The target was an SCP2 domain-containing protein from Actinomycetota, possibly a single domain of it: MEVFVSGDVGVKEYFEDFVPRLFQEQAAKSPASGMEGTVFTAEFDIADGTEQIYGITVKDGKELDVQEGPLDNPLVKIKLPEDVWRKAVTGKMGGAVDMFTDTGQMANRQRFEALKSTQGTMNLVLSLSDGFVANIKIIMNGAETPSVTFRATVEDWAKIATGELAGTAAFMSGKLKMDGDMSFAMALGNLMS

The starting design was an 82-residue helical minibinder: MTEEQKELEKEAKKYQDKIVEELKPNPSKEERKELFNRWFKKIKETEALEELFKSNLSEKEKWKEFKKLGQKVKDEVKKELQ

Computed backbone of the complex, before any changes:
């Protein structure tokens, strides 16, 4: 099953129908291990004049639940405009947002534990080749501060997020621009590595 | 990430810790965050940093020049803290 959907899939259909099917297929291919006792929670706030909120809960890396509406104290809250969300789920952003669209990546114990201990807000400003600029806000453990904004092309961010390009190298070459709390930026670099 | 990039990440962490400790010996966790943020903010304000990013230098040479800039800015921050 492709991890991307067609361009006309609605937000409700995506979260309530596609995400569970994708999770089931990915779990069958690569069963989670080492995730016993974990509860991963992600809330997606997708807005284009009206908010569409969906919560995802994954227990033990194996049991997925999707609900319409907010979660109590989600581990991560992701806020993005609907047009950005549509580009992400239709494959227009490549690997730049895989940690949010690839359900198999939720089954990583080390990343889960690091995320649990991270409090703050990351703003992503990602440039696409056609001139579109994607703004995504990621709120970790409900904390508005510290905060940092990262600016990069979608291609460069994908390399940073997957570990192909070191954050220090991206910074030195001007491919990654950072503004805000730099100590927090360094902490986020450790989370993504 | 290449082994060279991994070593650069380790060096960057060590350098950052050194800068903060040169600003204040035995800083608390909160003081480390504040001092690092103050130092880095001042670096970002320099024209030298932008010129360094635009240069044709290798990543290794850019890191060497960044450390020189970092030391200069550290001295400025230390003076402001007095």
């Amino acid at each position: 099953m492709e991890v991307f959907v067609s361009g006309d899939v609605g937000v409700k259909e995506y979260f309530e129908d596609f995400v569970p099917r994708l999770f089931q297929e990915q779990a069958a291919k690569s069963p989670a291990s080492g995730m016993e006792g974990t509860v991963f929670t992600a809330e997606f706030d997708i807005a284009d004049g009206t908010e569409q909120i969906y919560g995802i809960t994954v227990k033990d890396g194996k049991e997925l639940d999707v609900q319409e509406g907010p979660l109590d104290n989600p581990l991560v809250k992701i806020k993005l405009p609907e047009d950005v969300w549509r580009k992400a789920v239709t494959g227009k952003m490549g690997g730049a947002v895989d940690m949010f669209t690839d359900t198999g990546q939720m089954a990583n114990r080390q990343r889960f534990e690091a995320l649990k201990s991270t409090q703050g807000t990351m703003n992503l400003v990602l440039s696409l080749s056609d001139g579109f600029v994607a703004n995504i806000k990621i709120i970790m453990n409900g904390a508005e501060t510290p905060s940092v904004t990262f600016r990069a092309t979608v291609e460069d961010w994908a390399k940073i997020a997957t570990g192909e390009l070191a954050g220090t190298a991206a910074f030195m070459s001007g491919k990654l621009k950072m503004d805000g709390d730099m100590s927090f930026a360094m902490a986020l670099g450790n989370l993504m590595s | 990430m290449t082994e060279e990039q991994k070593e650069l990440e380790k060096e960057a962490k060590k350098y950052q810790d050194k800068i903060v400790e040169e600003l204040k010996p035995n800083p608390s966790k909160e003081e480390r965050k504040e001092l690092f943020n103050r130092w880095f903010k001042k670096i970002k304000e320099t024209e030298a940093l932008e010129e360094l990013f635009k240069s044709n230098l290798s990543e290794k040479e850019k890191w060497k020049e960044f450390k020189k800039l970092g030391q200069k800015v550290k001295d400025e921050v230390k003076k402001e803290l007095q």

The site centered on target residues G163 to M186. It combined nonpolar side chains (F171, M172, M182, M186), accessible backbone groups and the acidic D181. Below, residues numbered up to 82 are the binder's, and higher numbers are the target's. All structures and outcomes came from a predictive model rather than measurement, and real binding may differ.

## Mutant 1: K13→H and F66→Y

K13 in helix 1 hydrogen-bonded to N190, and F66 in helix 4 lay against M172. The calculation disfavored replacing them with histidine and tyrosine. No reliable pose emerged, so neither the shorter reach at 13 nor the added hydroxyl at 66 could be blamed.

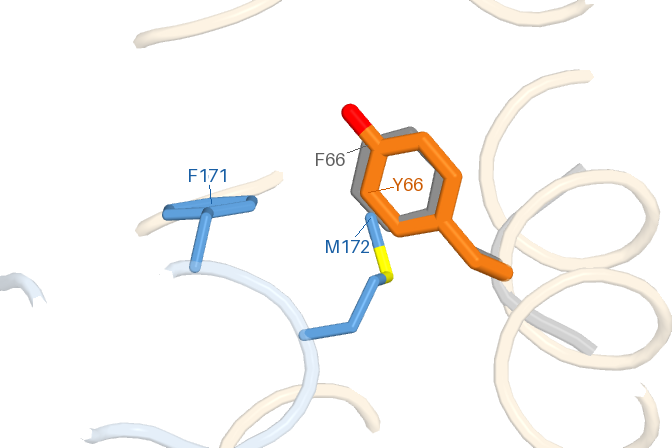
F66→Y beside F171 and M172, with the old side chain gray, the new one orange and target residues blue. The close-ups each come from a single predicted structure, whose polar contacts are dashed; the text goes by what most predictions agree on, which may be fewer bonds.

## Mutant 2: A12→L and K44→Y

A12 grazed T168, while K44 in helix 2 hydrogen-bonded to the M178 backbone. The calculation was indifferent to this pair. Y44 kept the bond and packed against F171 and M178, but L12 still only brushed T168. Lost backbone bonds from Q5 and E9 may have offset the added packing.

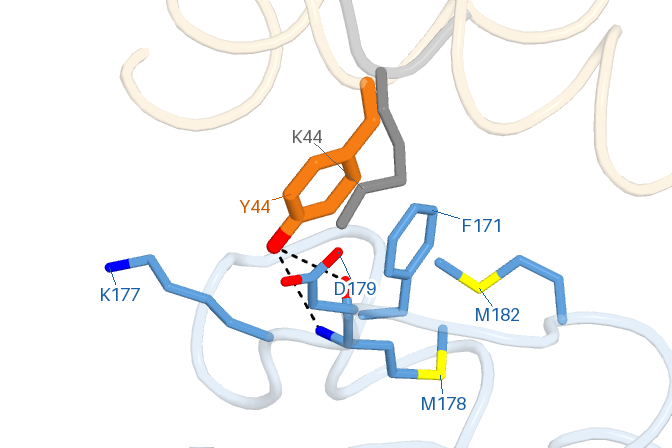
K44→Y among target residues F171, M178 and M182.

## Mutant 3: K44→T

Here the lysine that bonded to the M178 backbone was changed alone, to threonine. This mutant was disfavored and could not be placed reliably on the target. The short, branched threonine probably failed to span a gap that lysine and tyrosine could.

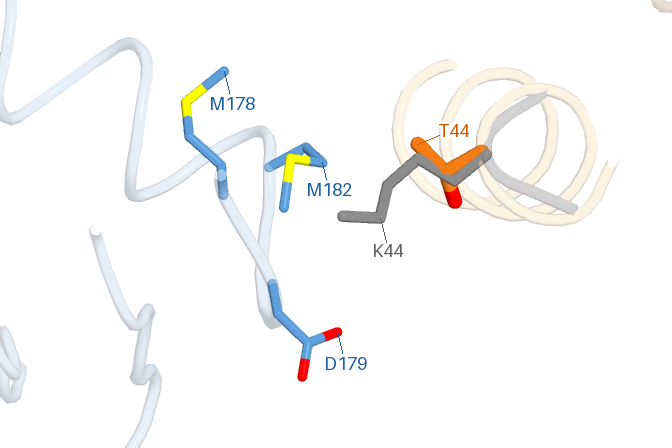
K44→T near target residues M178, D179 and M182.

## Mutant 4: M1→K and N37→Y

The N-terminal M1 touched A166 and shared a backbone hydrogen bond with G163. N37 in helix 2 bonded to D181 and the backbone of M182 and S183. The mutant came out level with the start. K1 made no lasting contact, and Y37 traded hydrogen bonds for packing against M182, S183 and M186. The binder shifted, making new contacts that perhaps compensated.

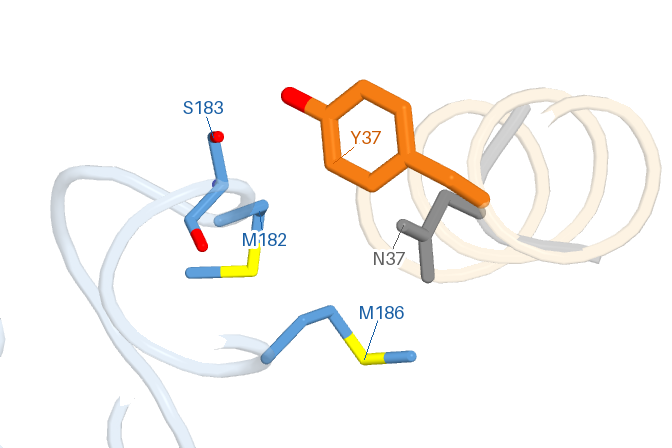
N37→Y by M182, S183 and M186, with the old binder superposed on the new pose.

## Mutant 5: K44→Q and F53→W

K44 reached the M178 backbone, and F53 in helix 3 rested on F171 and M172. Favored by the calculation, the double mutant became the best design so far. Q44 preserved the bond and touched F171. W53 hydrogen-bonded to the F171 backbone and spread over S173, G174 and K177. Its ring NH, which phenylalanine lacks, offered a plausible reason, although either mutation could have contributed.

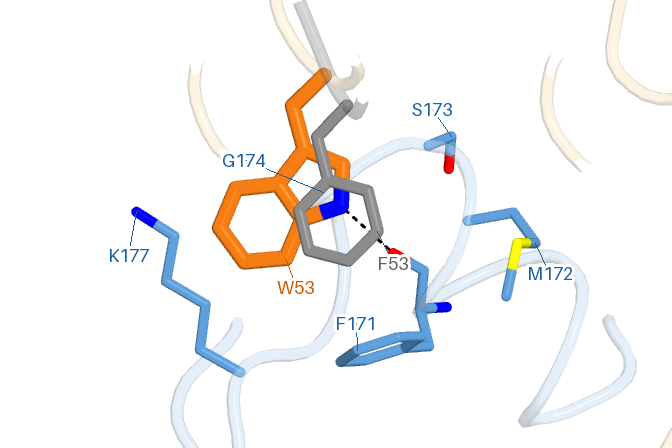
F53→W with target residues F171 to G174 and K177.

## Mutant 6: F36→I and L49→I

F36 in helix 2 covered M182, S183 and M186, while L49 in helix 3 scarcely reached F171. Isoleucine at both positions made no appreciable difference. Neither new side chain held a steady contact, suggesting that the F36 packing was dispensable in this setting.

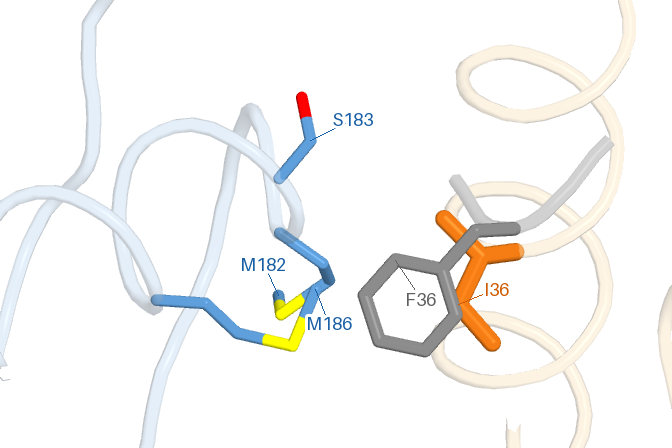
F36→I opposite target residues M182, S183 and M186.

## Mutant 7: K33→R and W53→Q

K33 in helix 2 leaned on S183, and W53 bonded to the F171 backbone while packing around it. The calculation strongly favored this pair, and both mutations were carried forward with Q44. R33 formed a salt bridge with D181. Q53 retained the backbone bond and touched M172 and G174. The charge pairing likely helped, and a large ring at 53 appeared unnecessary, but the two effects were not separated.

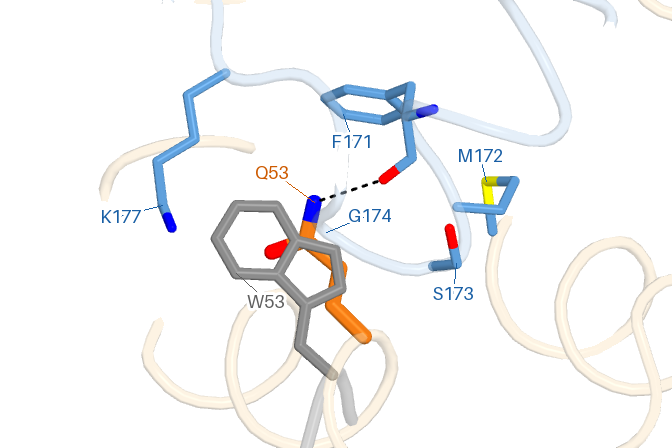
W53→Q with target residues F171 to G174 and K177.

## Mutant 8: E9→V

E9 in helix 1 touched A166 and hydrogen-bonded to the T168 side chain and the backbone of G167 and T168. Valine was neither favored nor disfavored. It only skimmed A166 and T168, so the glutamate's bonds may have done little more than repay the cost of taking a charge out of water.

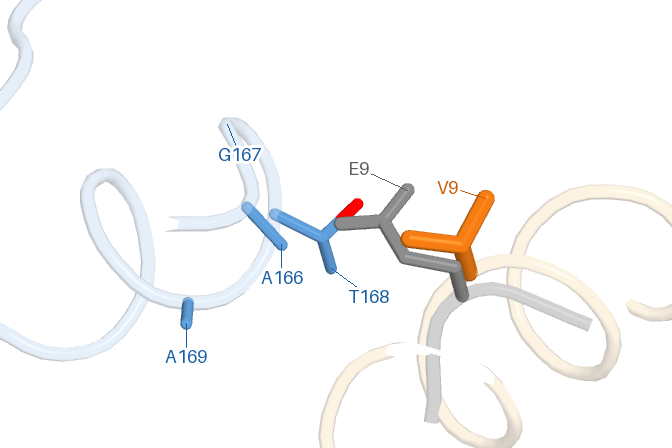
E9→V alongside target residues A166 to A169.

## Mutant 9: N37→E

N37 hydrogen-bonded to D181, S183 and the backbone of M182 and S183. Glutamate in its place was disfavored by the calculation. E37 kept the backbone bonds but brought a negative charge close to D181, and Q44 lost its bond to M178. Replacing a hydrogen-bond donor with a repelling carboxylate was the likely cause.

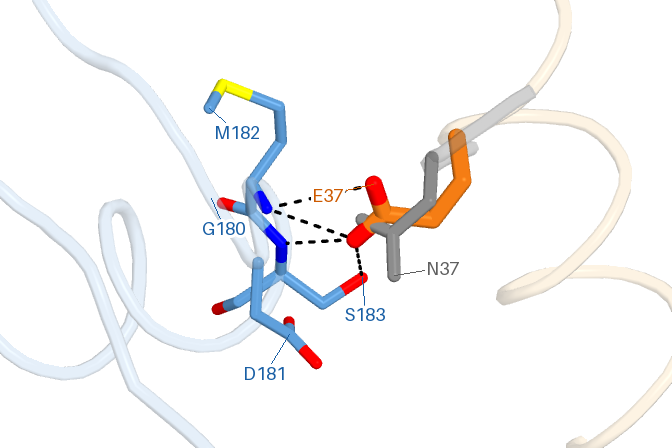
N37→E next to target residues G180 to S183.

## Mutant 10: A12→N and F36→T

A12 lay just within reach of T168, and F36 packed against M182, S183 and M186. The calculation rated this mutant about equal to the best design so far. N12 gained a hydrogen bond to T168, while T36 touched only S183. A gain may have balanced a loss, or both may have mattered little.

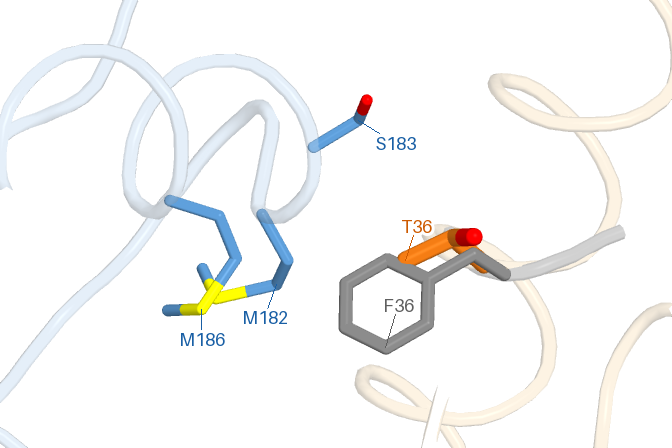
F36→T facing target residues M182, S183 and M186.

## Mutant 11: N37→L and K62→D

N37 supplied the hydrogen bonds around D181, and K62 in helix 4 lay against M172. This combination was strongly disfavored, with no dependable pose to interpret. Leucine's side chain cannot hydrogen-bond, and aspartate shortened residue 62 while reversing its charge, so either could have been responsible.

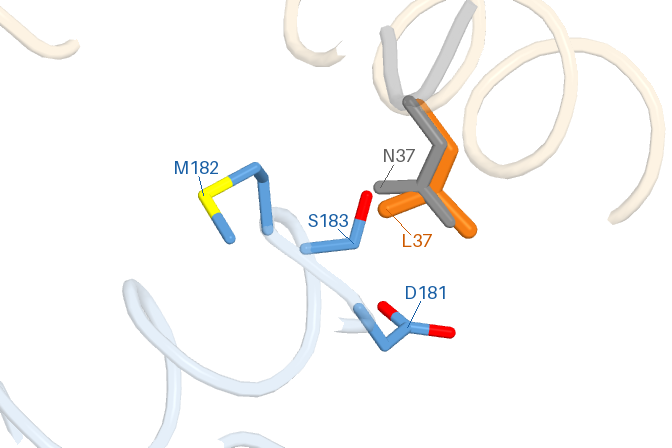
N37→L near D181, M182 and S183, with the mutant superposed on the earlier design's pose.

## Mutant 12: K13→Y and L52→H

K13 bonded to N190, while L52 in helix 3 made marginal contact with M172. The calculation disfavored the pair by a wide margin. Y13 packed against M186 and bonded to its backbone, H52 remained marginal, and E9 lost its bond to G167. These modest changes did not explain so large an effect.

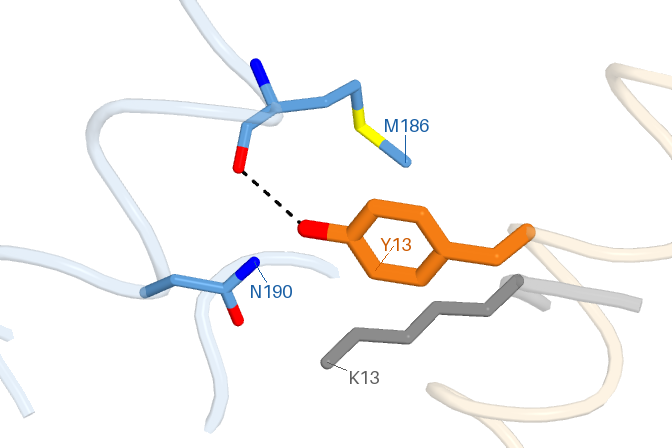
K13→Y with target residues M186 and N190.

## Mutant 13: F36→T and K62→Y

F36 sat on M182, S183 and M186, and K62 on M172. Changing them together was disfavored. Y62 extended across M172, S173 and G174, T36 hardly reached M186, and the binder moved, losing the hydrogen bonds from M1 to G163 and Q5 to A166. Since T36 had been tolerated in mutant 10, the bulky tyrosine was a suspect, though it was not tested alone.

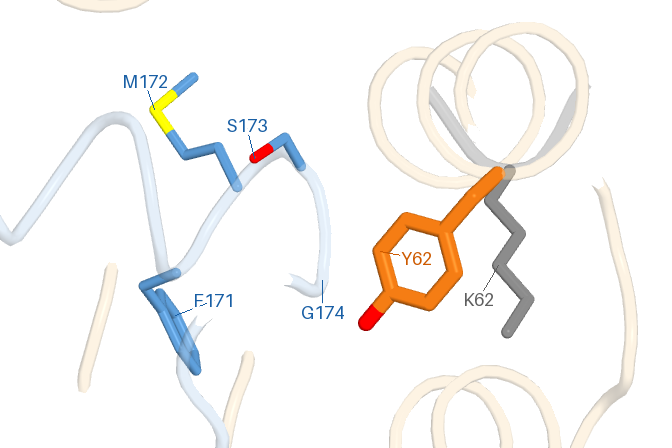
K62→Y by F171 to G174, with the old binder superposed on the new pose.

## Mutant 14: F36→V and N37→W

These neighbors jointly engaged D181 to S183 and M186, F36 through packing and N37 mainly through hydrogen bonds. The mutant was heavily disfavored by the calculation. V36 touched only M182, and W37 lay against G180 without any of the asparagine's bonds. Unlike Y37 earlier, it did not pack over M182, S183 and M186, which may have left the loss uncompensated.

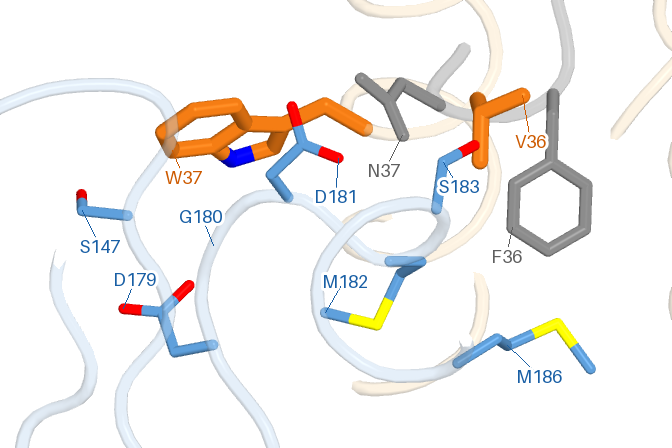
N37→W and F36→V with target residues including G180 to S183 and M186.

## Mutant 15: L8→I

L8 in helix 1 packed against T168. The calculation favored isoleucine, which joined the best design so far. I8 only brushed T168 and M172, while M1 gained a backbone hydrogen bond with E164 and F66 lost contact with M172. The benefit may have been indirect, through a subtle reseating of the N-terminus.

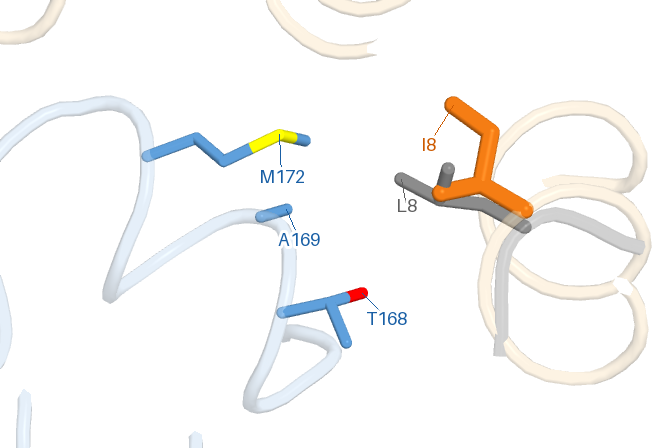
L8→I near target residues T168, A169 and M172.

## Mutant 16: M1→L and F36→A

M1 touched A166 and made backbone bonds with G163 and E164, while F36 covered M182, S183 and M186. Leucine and alanine in their places were strongly disfavored. L1 packed against L165 and A166 without those bonds, A36 made no steady contact, and Q5 lost its bond to A166. Each position had tolerated lost contacts before, so weakening both together, or the very small alanine, may have been the problem.

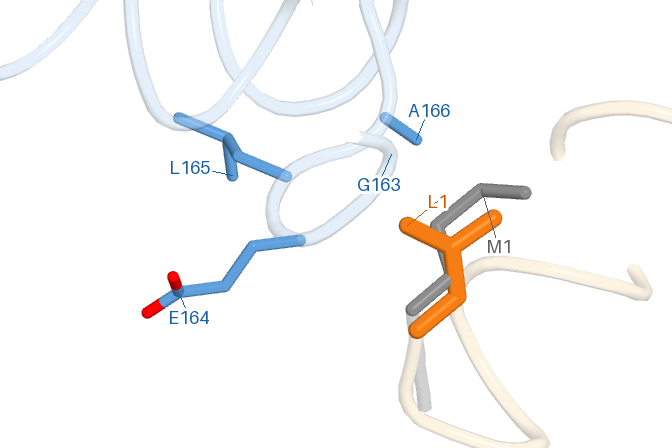
M1→L beside target residues G163 to A166.

## The resulting design

The best design overall was mutant 15, which carried L8→I, K33→R, K44→Q and F53→Q. It was strongly favored over the start, and its interface was predicted with confidence.

Its sequence was: MTEEQKEIEKEAKKYQDKIVEELKPNPSKEERRELFNRWFKKIQETEALEELQKSNLSEKEKWKEFKKLGQKVKDEVKKELQ

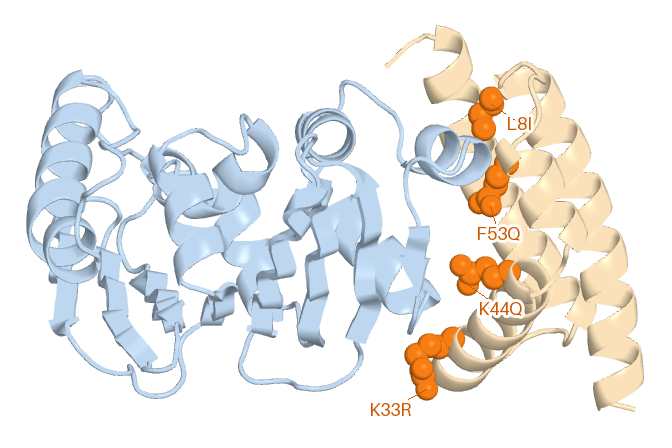
The final complex, with the target pale blue, the binder pale orange and side chains that differ from the start as orange spheres.

## What the target wanted

The predictions favored hydrogen bonds to the target's backbone, arranged around a nonpolar patch. The preferred design had a small neutral amide at 37 for D181, M182 and S183, a side chain at 44 long enough to reach M178, and a donor at 53 for the F171 backbone. Glutamine served at both 44 and 53, and arginine at 33 paired with D181, although each arrived in a double mutant.

F40, L49 and F66 packed against F171, K62 and W63 against M172, and F36 against M182 and M186. M1, Q5 and E9 held the stretch from G163 to T168, though E9 was replaceable, and isoleucine was preferred to leucine at 8.

The clearest things to avoid were a negative charge at 37 and a short threonine at 44. Paired mutations also counseled caution with leucine or tryptophan at 37 and with replacing K13 or K62. Smaller residues at 36 were sometimes tolerated, but never appeared in a favored mutant.